Designing a nanobody against a bacterial SnoaL-like protein

A surface that mixes greasy side chains with charged ones poses an awkward problem: a binder has to cover the hydrocarbon without stranding a charge away from water or a partner. The site on this bacterial SnoaL-like domain-containing protein was such a surface, with valines, prolines and a leucine lying among glutamates and arginines. Every structure and binding outcome described here came from a computational model, and none was measured in the laboratory.

Target sequence: MTVPTGPGDLAAVVDRLAIDDVLSSYAAGLDAQDWRLWRSIFVPEVVFDMQSVHGRPPVLEEIDKTVSVIRVQFAGFRATQHVIVNRRHTIEGDRAQVLATMQAWHWFDERCYTMFGYYDDKLVRTAEGWRLAEVQLNLTRTDGDPAVMKDAWRRGKELIANV

Starting nanobody: QVQLQESGGGLVQPGGSLRLSCAASGLSFAIYIRSWYRQAPGKERELVATTVTGTSFIQYADSVKGRFTISRDNAKNTVSLQMNSLKPEDTAVYYCNLRTFRGSSKLDYWGQGTQVTVSS

Modelled complex:
């Protein structure tokens, strides 16, 4: 194993750290329901491939629309926790792919639904830094009661309507 | 300055094939949404196919799924639309579109269009 020793080596290390900060902000934004932070890590139109979750094909979606939808569901959870680790980067110029193990807990009161899997994400370098251009979630296992997800949607809709 | 040049239109019999190409120049951004639209006489312009550079995304209008294929040649900054099993209903002016972003601002560029006519 060699330590980076030149400007090109250091630039690659900086890029990996910046991409890791994007993935960390993905988790932190969701769990804190910090939608300004979460929104900031994406390009304005993003590919979401959640086919492993719900069977529907990938979509190209304005990120502001995505935020407006998922903030409703997240308002309905008692809590969530996303852990994104074991990141493996492939960086070519202004484009990157990252594979990362993920585990996510979702609580509706005392009931929990846990997702196990990995992200296969694509990023691009913009003038503002690295940004997610594609999020692909690949579930390998789930545990607990999947109704937690629907119940959170239902409660979130009620909460938004009464505010 | 982004410039788009379309080619490959023409007259074809029902059931035939055409291949459209759209070459782009002046590209300086990291991400491009590349699309084909079409507009038949008296109708609204409609999306036909989309791909996004730097991602695996491809999407087709329901009316063309299974018959049309969008592809990219990133080295030449060219997107192509292979159109098979053409129907009279596919008759339209086909436009390529390139969308990108500067910060949060959308930037759209359009080609001049190429006529596709499907008639017996």
């Amino acid at each position: 194993m060699t330590v980076p020793t030149g400007p090109g080596d250091l630039a690659a290390v900086v890029d990996r750290l910046a991409i890791d900060d994007v993935l960390s902000s993905y988790a932190a934004g969701l769990d804190a329901q910090d939608w300004r932070l979460w929104r900031s890590i994406f390009v304005p139109e993003v590919v979401f491939d959640m086919q492993s979750v719900h069977g529907r094909p990938p979509v190209l979606e304005e990120i502001d629309k995505t935020v407006s939808v998922i903030r409703v569901q997240f308002a309905g959870f008692r809590a969530t926790q996303h852990v994104i680790v074991n990141r493996r980067h492939t960086i070519e110029g202004d484009r990157a792919q990252v594979l990362a193990t993920m585990q996510a807990w979702h609580w509706f009161d005392e009931r929990c639904y846990t997702m196990f899997g990995y992200y296969d994400d694509k990023l691009v370098r913009t003038a503002e830094g690295w940004r997610l251009a594609e999020v692909q979630l690949n579930l390998t296992r789930t545990d607990g009661d999947p109704a937690v997800m629907k119940d959170a949607w239902r409660r979130g809709k009620e909460l938004i309507a009464n505010v | 300055q982004v410039q788009l040049q379309e080619s490959g239109g023409g007259l074809v019999q029902p059931g035939g094939s055409l291949r459209l190409s759209c070459a782009a120049s002046g590209l300086s951004f990291a991400i491009y949404i590349r699309s084909w639209y079409r507009q038949a006489p008296g109708k609204e312009r409609e999306l036909v196919a989309t791909t996004v550079t730097g991602t695996s995304f491809i999407q087709y209008a329901d009316s063309v799924k299974g018959r049309f294929t969008i592809s990219r040649d990133n080295a030449k900054n060219t997107v192509s639309l292979q159109m098979n099993s053409l129907k009279p209903e596919d008759t339209a002016v086909y436009y390529c579109n390139l969308r990108t972003f500067r910060g949060s601002s959308k930037l759209d560029y359009w080609g001049q269009g190429t006529q596709v006519t499907v008639s017996s």

Residues are numbered sequentially along each chain, without an antibody numbering scheme. All three of the nanobody's binding loops met the target at the start. In CDR1, the backbone of A30 hydrogen-bonded to target R95, I31 touched target V124, and I33 lay against target E45 and L60. In CDR2, V52, T55 and F57 rested mostly on the target's strands, while S56 hydrogen-bonded to target E134. In CDR3, F101 covered target P44 and E45, R99 formed a salt bridge with target E45, and K106 paired with target E45 and E62.

1. The replacement F101→L, in CDR3, came out far behind the starting design in the prediction. Leucine still touched target P44 and E45, but binder K106 lost its salt bridge to E45. Aromatic rings often stack well against proline, so leucine may have reached the same neighbours without matching the fit of phenylalanine's flat face.

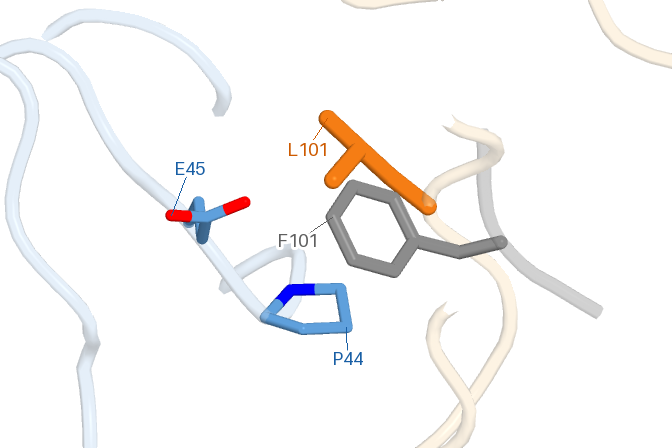
F101→L beside target P44 and E45, with the old side chain in gray, the new one in orange and target residues in blue. Here and below, any dashes link polar atoms that lie close in one sampled model; a bond that most other predictions lack is treated as absent in the text.

2. With S56→P in CDR2, the modelled interaction got much weaker. Serine had hydrogen-bonded to target E134 through both backbone and side chain, whereas this candidate could not be placed reliably on the target. Proline has neither a hydroxyl nor a backbone NH, and it restricts the shape of a loop, any of which could have undone that attachment.

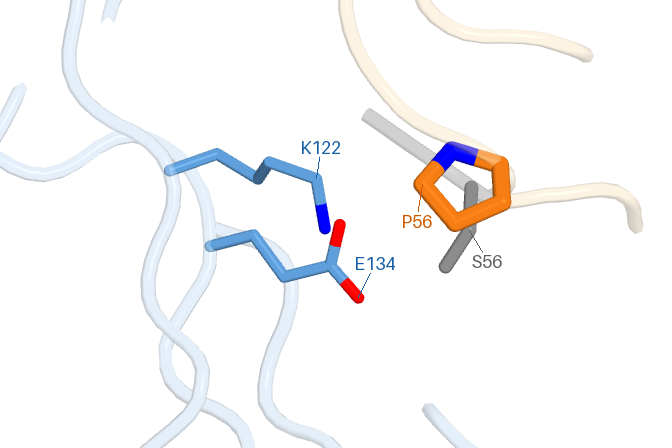
S56→P laid onto the earlier design's pose, with target K122 and E134.

3. F101→I was predicted to be harmful. The binder's isoleucine kept target P44 and reached V43, but gave up E45, and the salt bridge from binder K106 to E45 disappeared again. Like the leucine result, this suggested that hydrophobicity alone could not substitute for the ring.

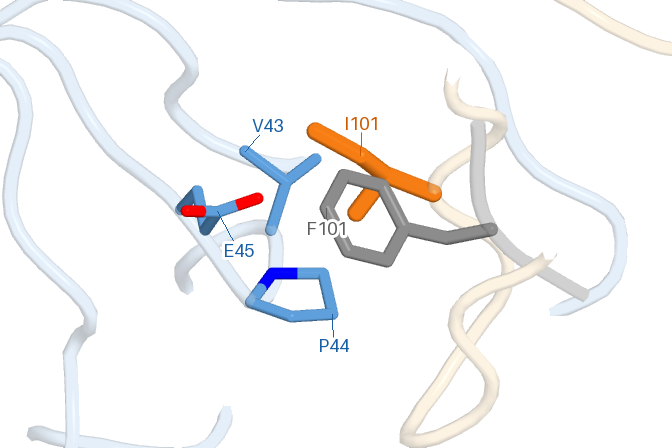
F101→I with target V43, P44 and E45.

4. For G103→S, in CDR3, the predicted effect was negative. Glycine had only grazed target P44 and E128, and serine kept just the faint contact with E128. So small a difference explained little, though the loop may have relied on a backbone conformation that glycine adopts more easily.

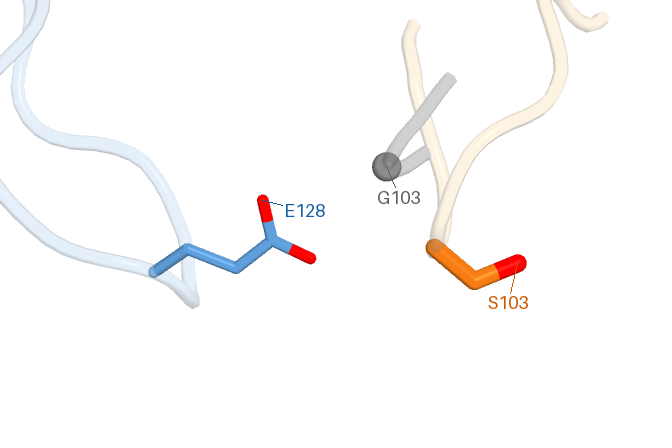
G103→S near target E128.

5. T53→E, in CDR2, was predicted to be harmless, finishing about level with the starting design. Threonine had hardly reached target R95, while glutamate formed a salt bridge with it. Elsewhere, binder I31 picked up target V43 and binder K106 lost its pairing with target E45. The gains and the loss may have cancelled, and an exposed salt bridge is often worth little because water already satisfies both charges. The replacement was not kept.

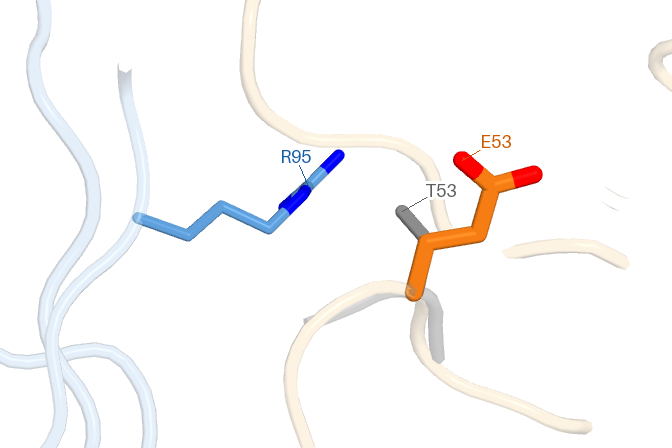
T53→E beside target R95.

6. The candidate carrying T55→H + F57→I fell far behind in the prediction. Binder T55 had sat against target V47, A133 and E134, and binder F57 had spanned target V47, P58, V59 and L60. With both changed, no dependable binding arrangement emerged. Histidine might have crowded the threonine's space, or isoleucine might have covered the hydrophobic patch poorly, but this candidate could not separate the two.

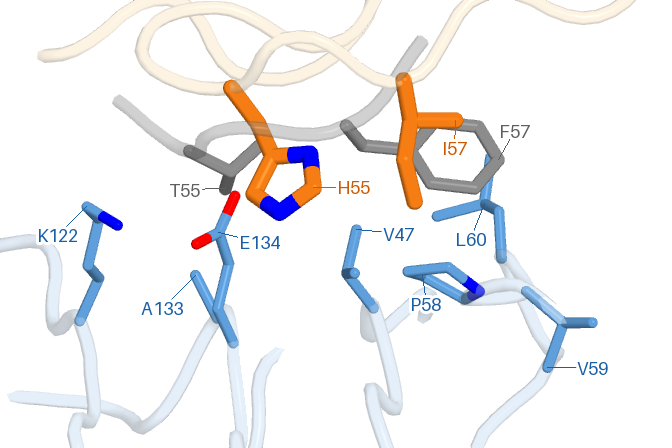
T55→H + F57→I with target V47, P58, V59, L60, K122, A133 and E134.

7. V52→M + G54→D, also in CDR2, had a strongly negative predicted effect. Valine had rested on target L60, and glycine had lain at the fringe of target R95 and K122. An aspartate near those positive charges looked reasonable on paper, yet the candidate's position on the target became uncertain. The longer methionine or the loss of glycine's flexibility could have disturbed the loop; neither replacement was tried alone.

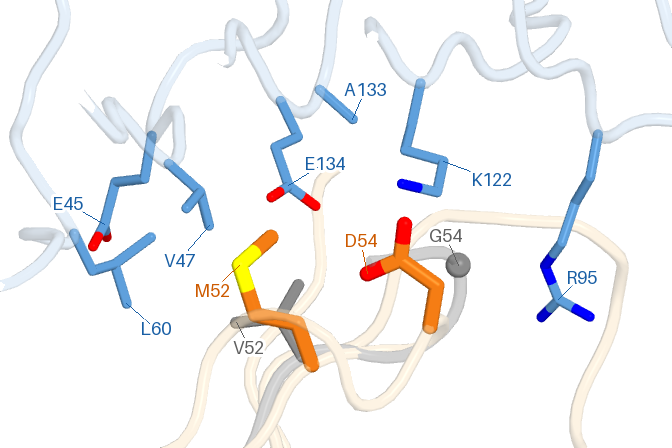
V52→M + G54→D overlaid on the earlier design's pose, among target residues including L60, R95 and K122.

8. F57→S made the modelled interaction much weaker. The binder's ring had covered target V47 and the stretch from P58 to L60, and with serine there was no trustworthy pose to inspect. A small polar side chain probably left too little to hold against that hydrophobic surface. The starting nanobody remained the best design so far.

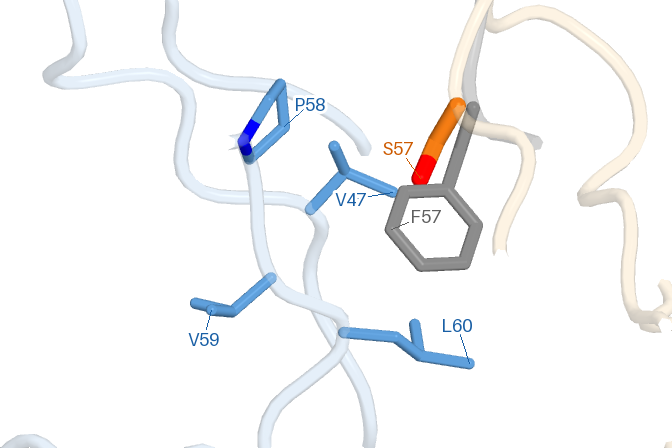
F57→S superimposed on the earlier design's pose, with target V47, P58, V59 and L60.

9. R102→D + S105→T, in CDR3, came out ahead in the prediction. Neither position made a lasting contact with the target before or after, so the contacts did not explain the gain. A shift in the loop's charge or preferred shape was possible, and the credit could not be assigned to either replacement. Both were carried forward in the new best design so far.

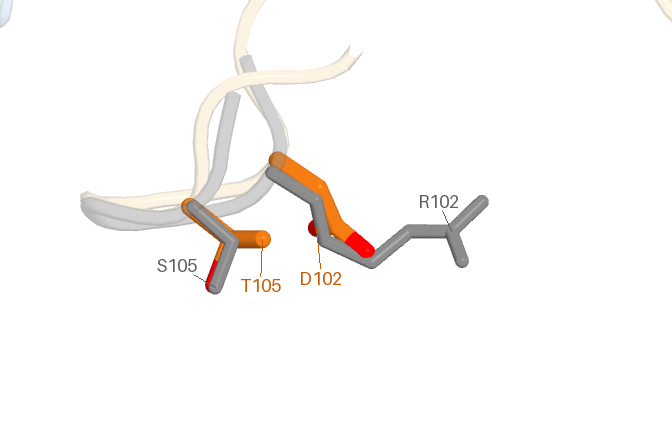
R102→D + S105→T, with no target residue close enough to be drawn.

10. I31→L, in CDR1, was predicted to be helpful. Isoleucine had leaned on target V124, and leucine kept that contact while extending to V43 and A133. The two side chains are isomers, but leucine branches one carbon farther from the backbone, which may have let it fill this nonpolar patch better. L31 joined D102 and T105 in the best design so far.

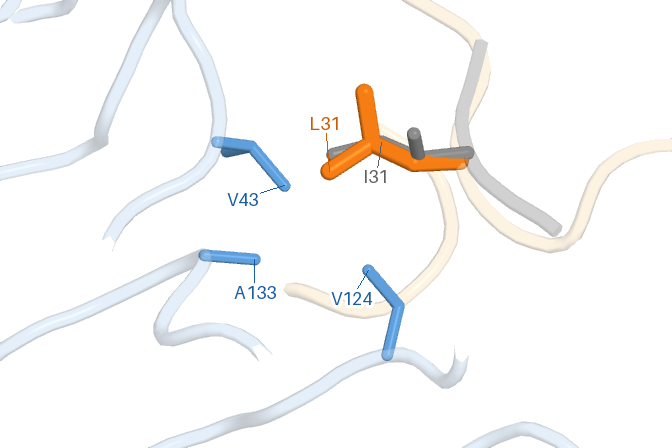
I31→L among target V43, V124 and A133.

11. F57→I, made on that updated design, came out far behind in the prediction. Isoleucine touched target V47, P58, V59 and L60, just as phenylalanine had, so the identity of the neighbours did not account for the drop. A compact, branched side chain presumably lay against them less closely than a broad ring did.

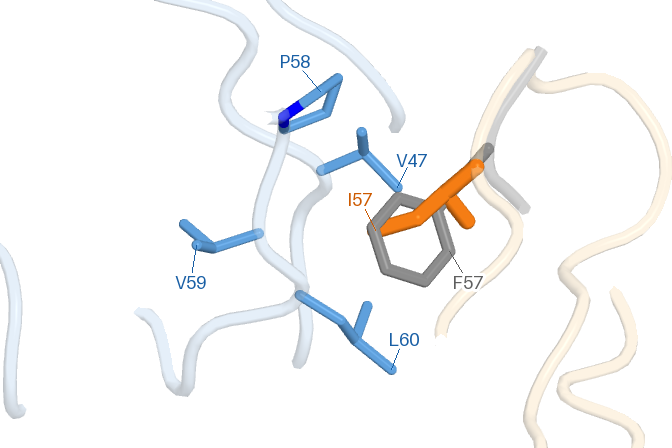
F57→I against target V47, P58, V59 and L60.

12. When F101→I was tried again, now alongside L31, D102 and T105, its predicted effect was strongly negative. Isoleucine held on to target P44 but lost E45. Binder K106 gained a salt bridge with target E62, which evidently did not compensate. The preference for phenylalanine had survived the changes elsewhere in CDR3.

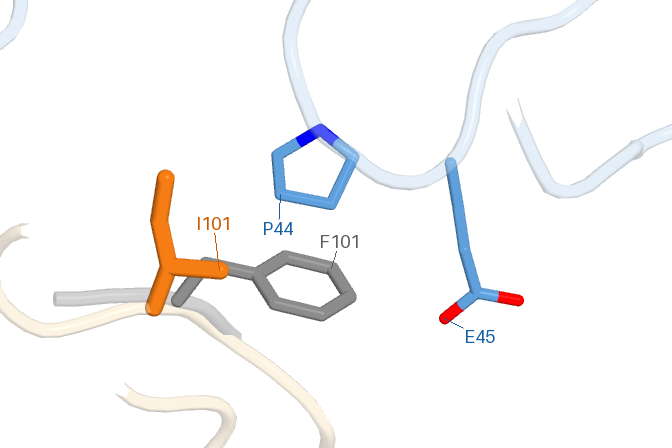
F101→I next to target P44 and E45.

13. The modelled interaction got weaker with A30→P in CDR1. In the best design so far, alanine nestled against target D94 and V124 and made a backbone hydrogen bond to target R95. Proline preserved all of this, leaving no clear cause among the contacts. Its rigid ring may have strained the loop next to binder L31.

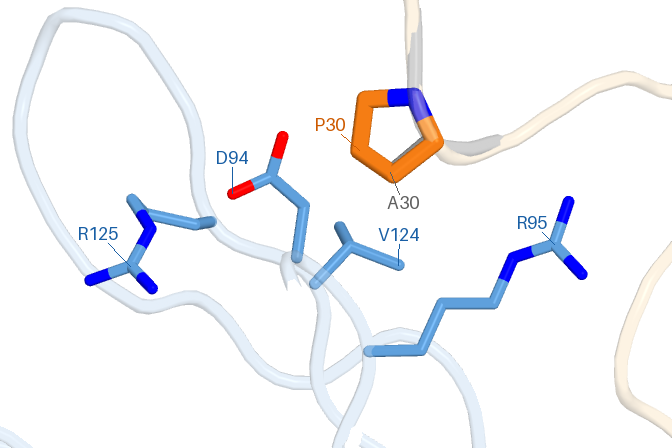
A30→P with target D94, R95, V124 and R125.

14. S56→Y + F57→L was predicted to be very harmful. Tyrosine lost serine's hydrogen bonds to target E134 and found no stable partner of its own, while binder T55 slipped away from target A133. Leucine retained the ring's neighbours, target V47 and P58 through L60. The missing hydrogen bonds were a plausible cause, although removing the ring at position 57 could also have contributed.

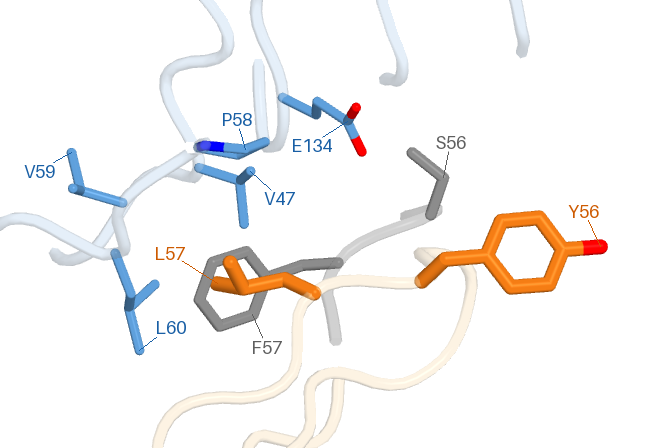
S56→Y + F57→L with target V47, P58, V59, L60 and E134.

15. L31→G left the candidate far behind the best design so far in the prediction. Leucine's contacts with target V43, V124 and A133 vanished, and glycine merely brushed target R95. Binder K106 formed a salt bridge with target E62 here too. Removing the side chain probably uncovered the nonpolar patch and may also have loosened CDR1.

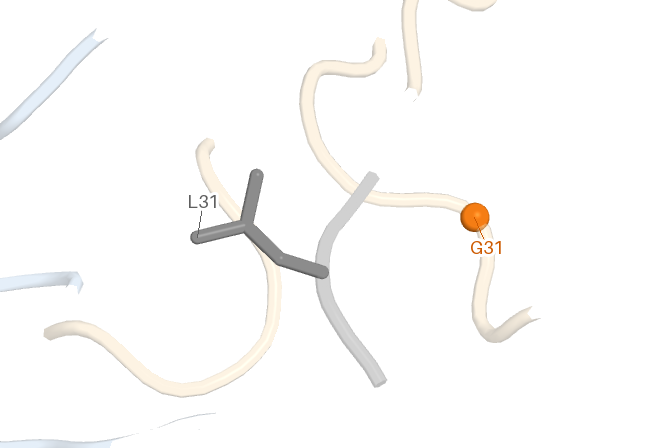
L31→G with the old binder laid onto the new pose and no target residue near enough to be drawn.

16. For F57→W, the predicted effect was large and negative. Tryptophan kept the contacts with target V47, P58, V59 and L60, and even added a hydrogen bond to the backbone of P58, so the contacts alone gave no reason for the loss. The larger ring system may have fitted awkwardly. Together with the serine and isoleucine results, this pointed to a need for phenylalanine's particular size and shape.

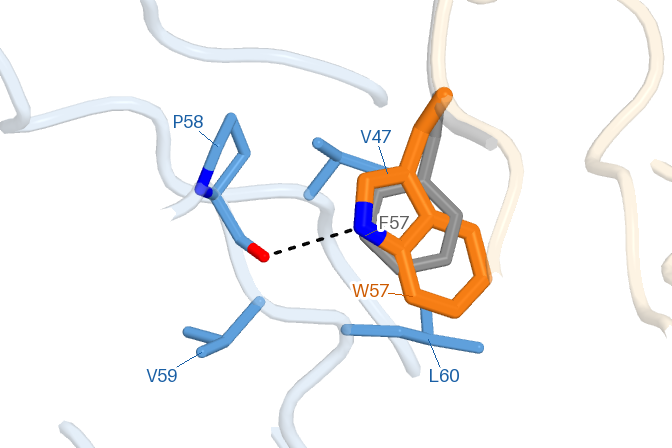
F57→W against target V47, P58, V59 and L60.

17. With L31→E + F57→Y, the modelled interaction became much weaker. Glutamate still touched target V43 but lost V124 and A133, while tyrosine kept the same target neighbours as phenylalanine. Placing a charge on a nonpolar patch was likely costly, and tyrosine's hydroxyl may have been unwelcome too, but their shares could not be told apart.

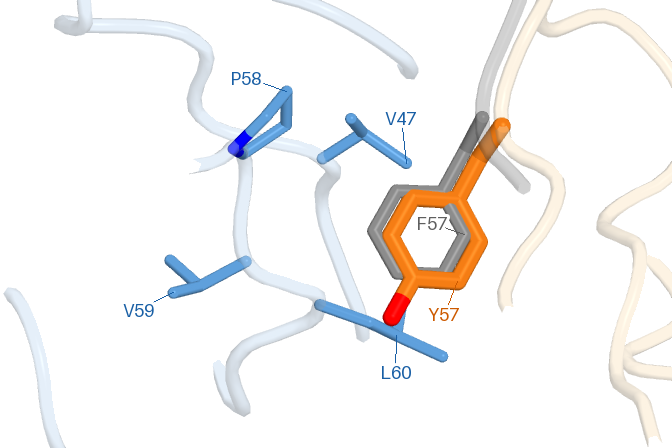
F57→Y with target V47, P58, V59 and L60.

The best design overall was candidate 10, which carried I31→L + R102→D + S105→T. It came out far ahead of the starting nanobody in the prediction, and its interface was modelled with confidence.

Final sequence: QVQLQESGGGLVQPGGSLRLSCAASGLSFALYIRSWYRQAPGKERELVATTVTGTSFIQYADSVKGRFTISRDNAKNTVSLQMNSLKPEDTAVYYCNLRTFDGSTKLDYWGQGTQVTVSS

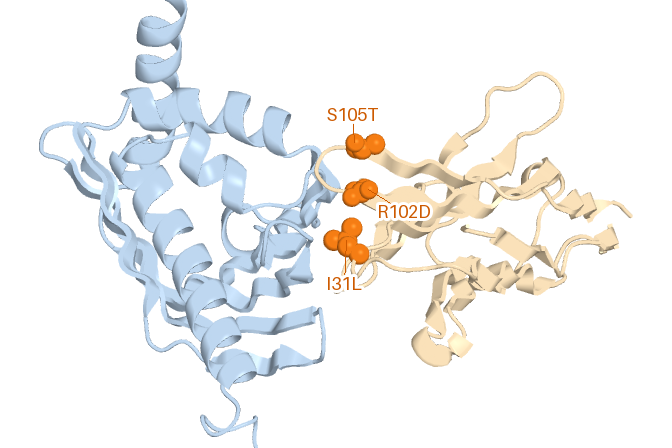
The whole final complex, with the target in pale blue, the binder in pale orange and the side chains that differ from the start as orange spheres.

The predictions favored a binder with closely fitted hydrophobic side chains in each loop. At binder position 31, that meant leucine against target V43, V124 and A133. At position 57, it meant phenylalanine across target V47 and P58 through L60, where serine, isoleucine and tryptophan each did much worse. At position 101, phenylalanine over target P44 and E45 was preferred to leucine or isoleucine.

Around these, the favored design kept a small hydrogen-bonding serine at position 56 facing target E134, a backbone hydrogen bond from A30 to target R95, and the positive R99 paired with target E45. Binder I33, V52 and T55 completed the packing, although these three and R99 were never varied alone. D102 and T105 were favored as a pair despite having no steady hold on the target, and the starting salt bridges of binder K106 were absent from the final interface.

The predictions argued against proline at binder positions 30 and 56, serine in place of G103, stripping the side chain from position 31, and exchanging either interface phenylalanine. They also gave little reason to chase extra polar contacts, since no candidate that gained a salt bridge or hydrogen bond at the replaced position came out ahead. What they favored most consistently was the shape of the side chains covering the target's nonpolar patches.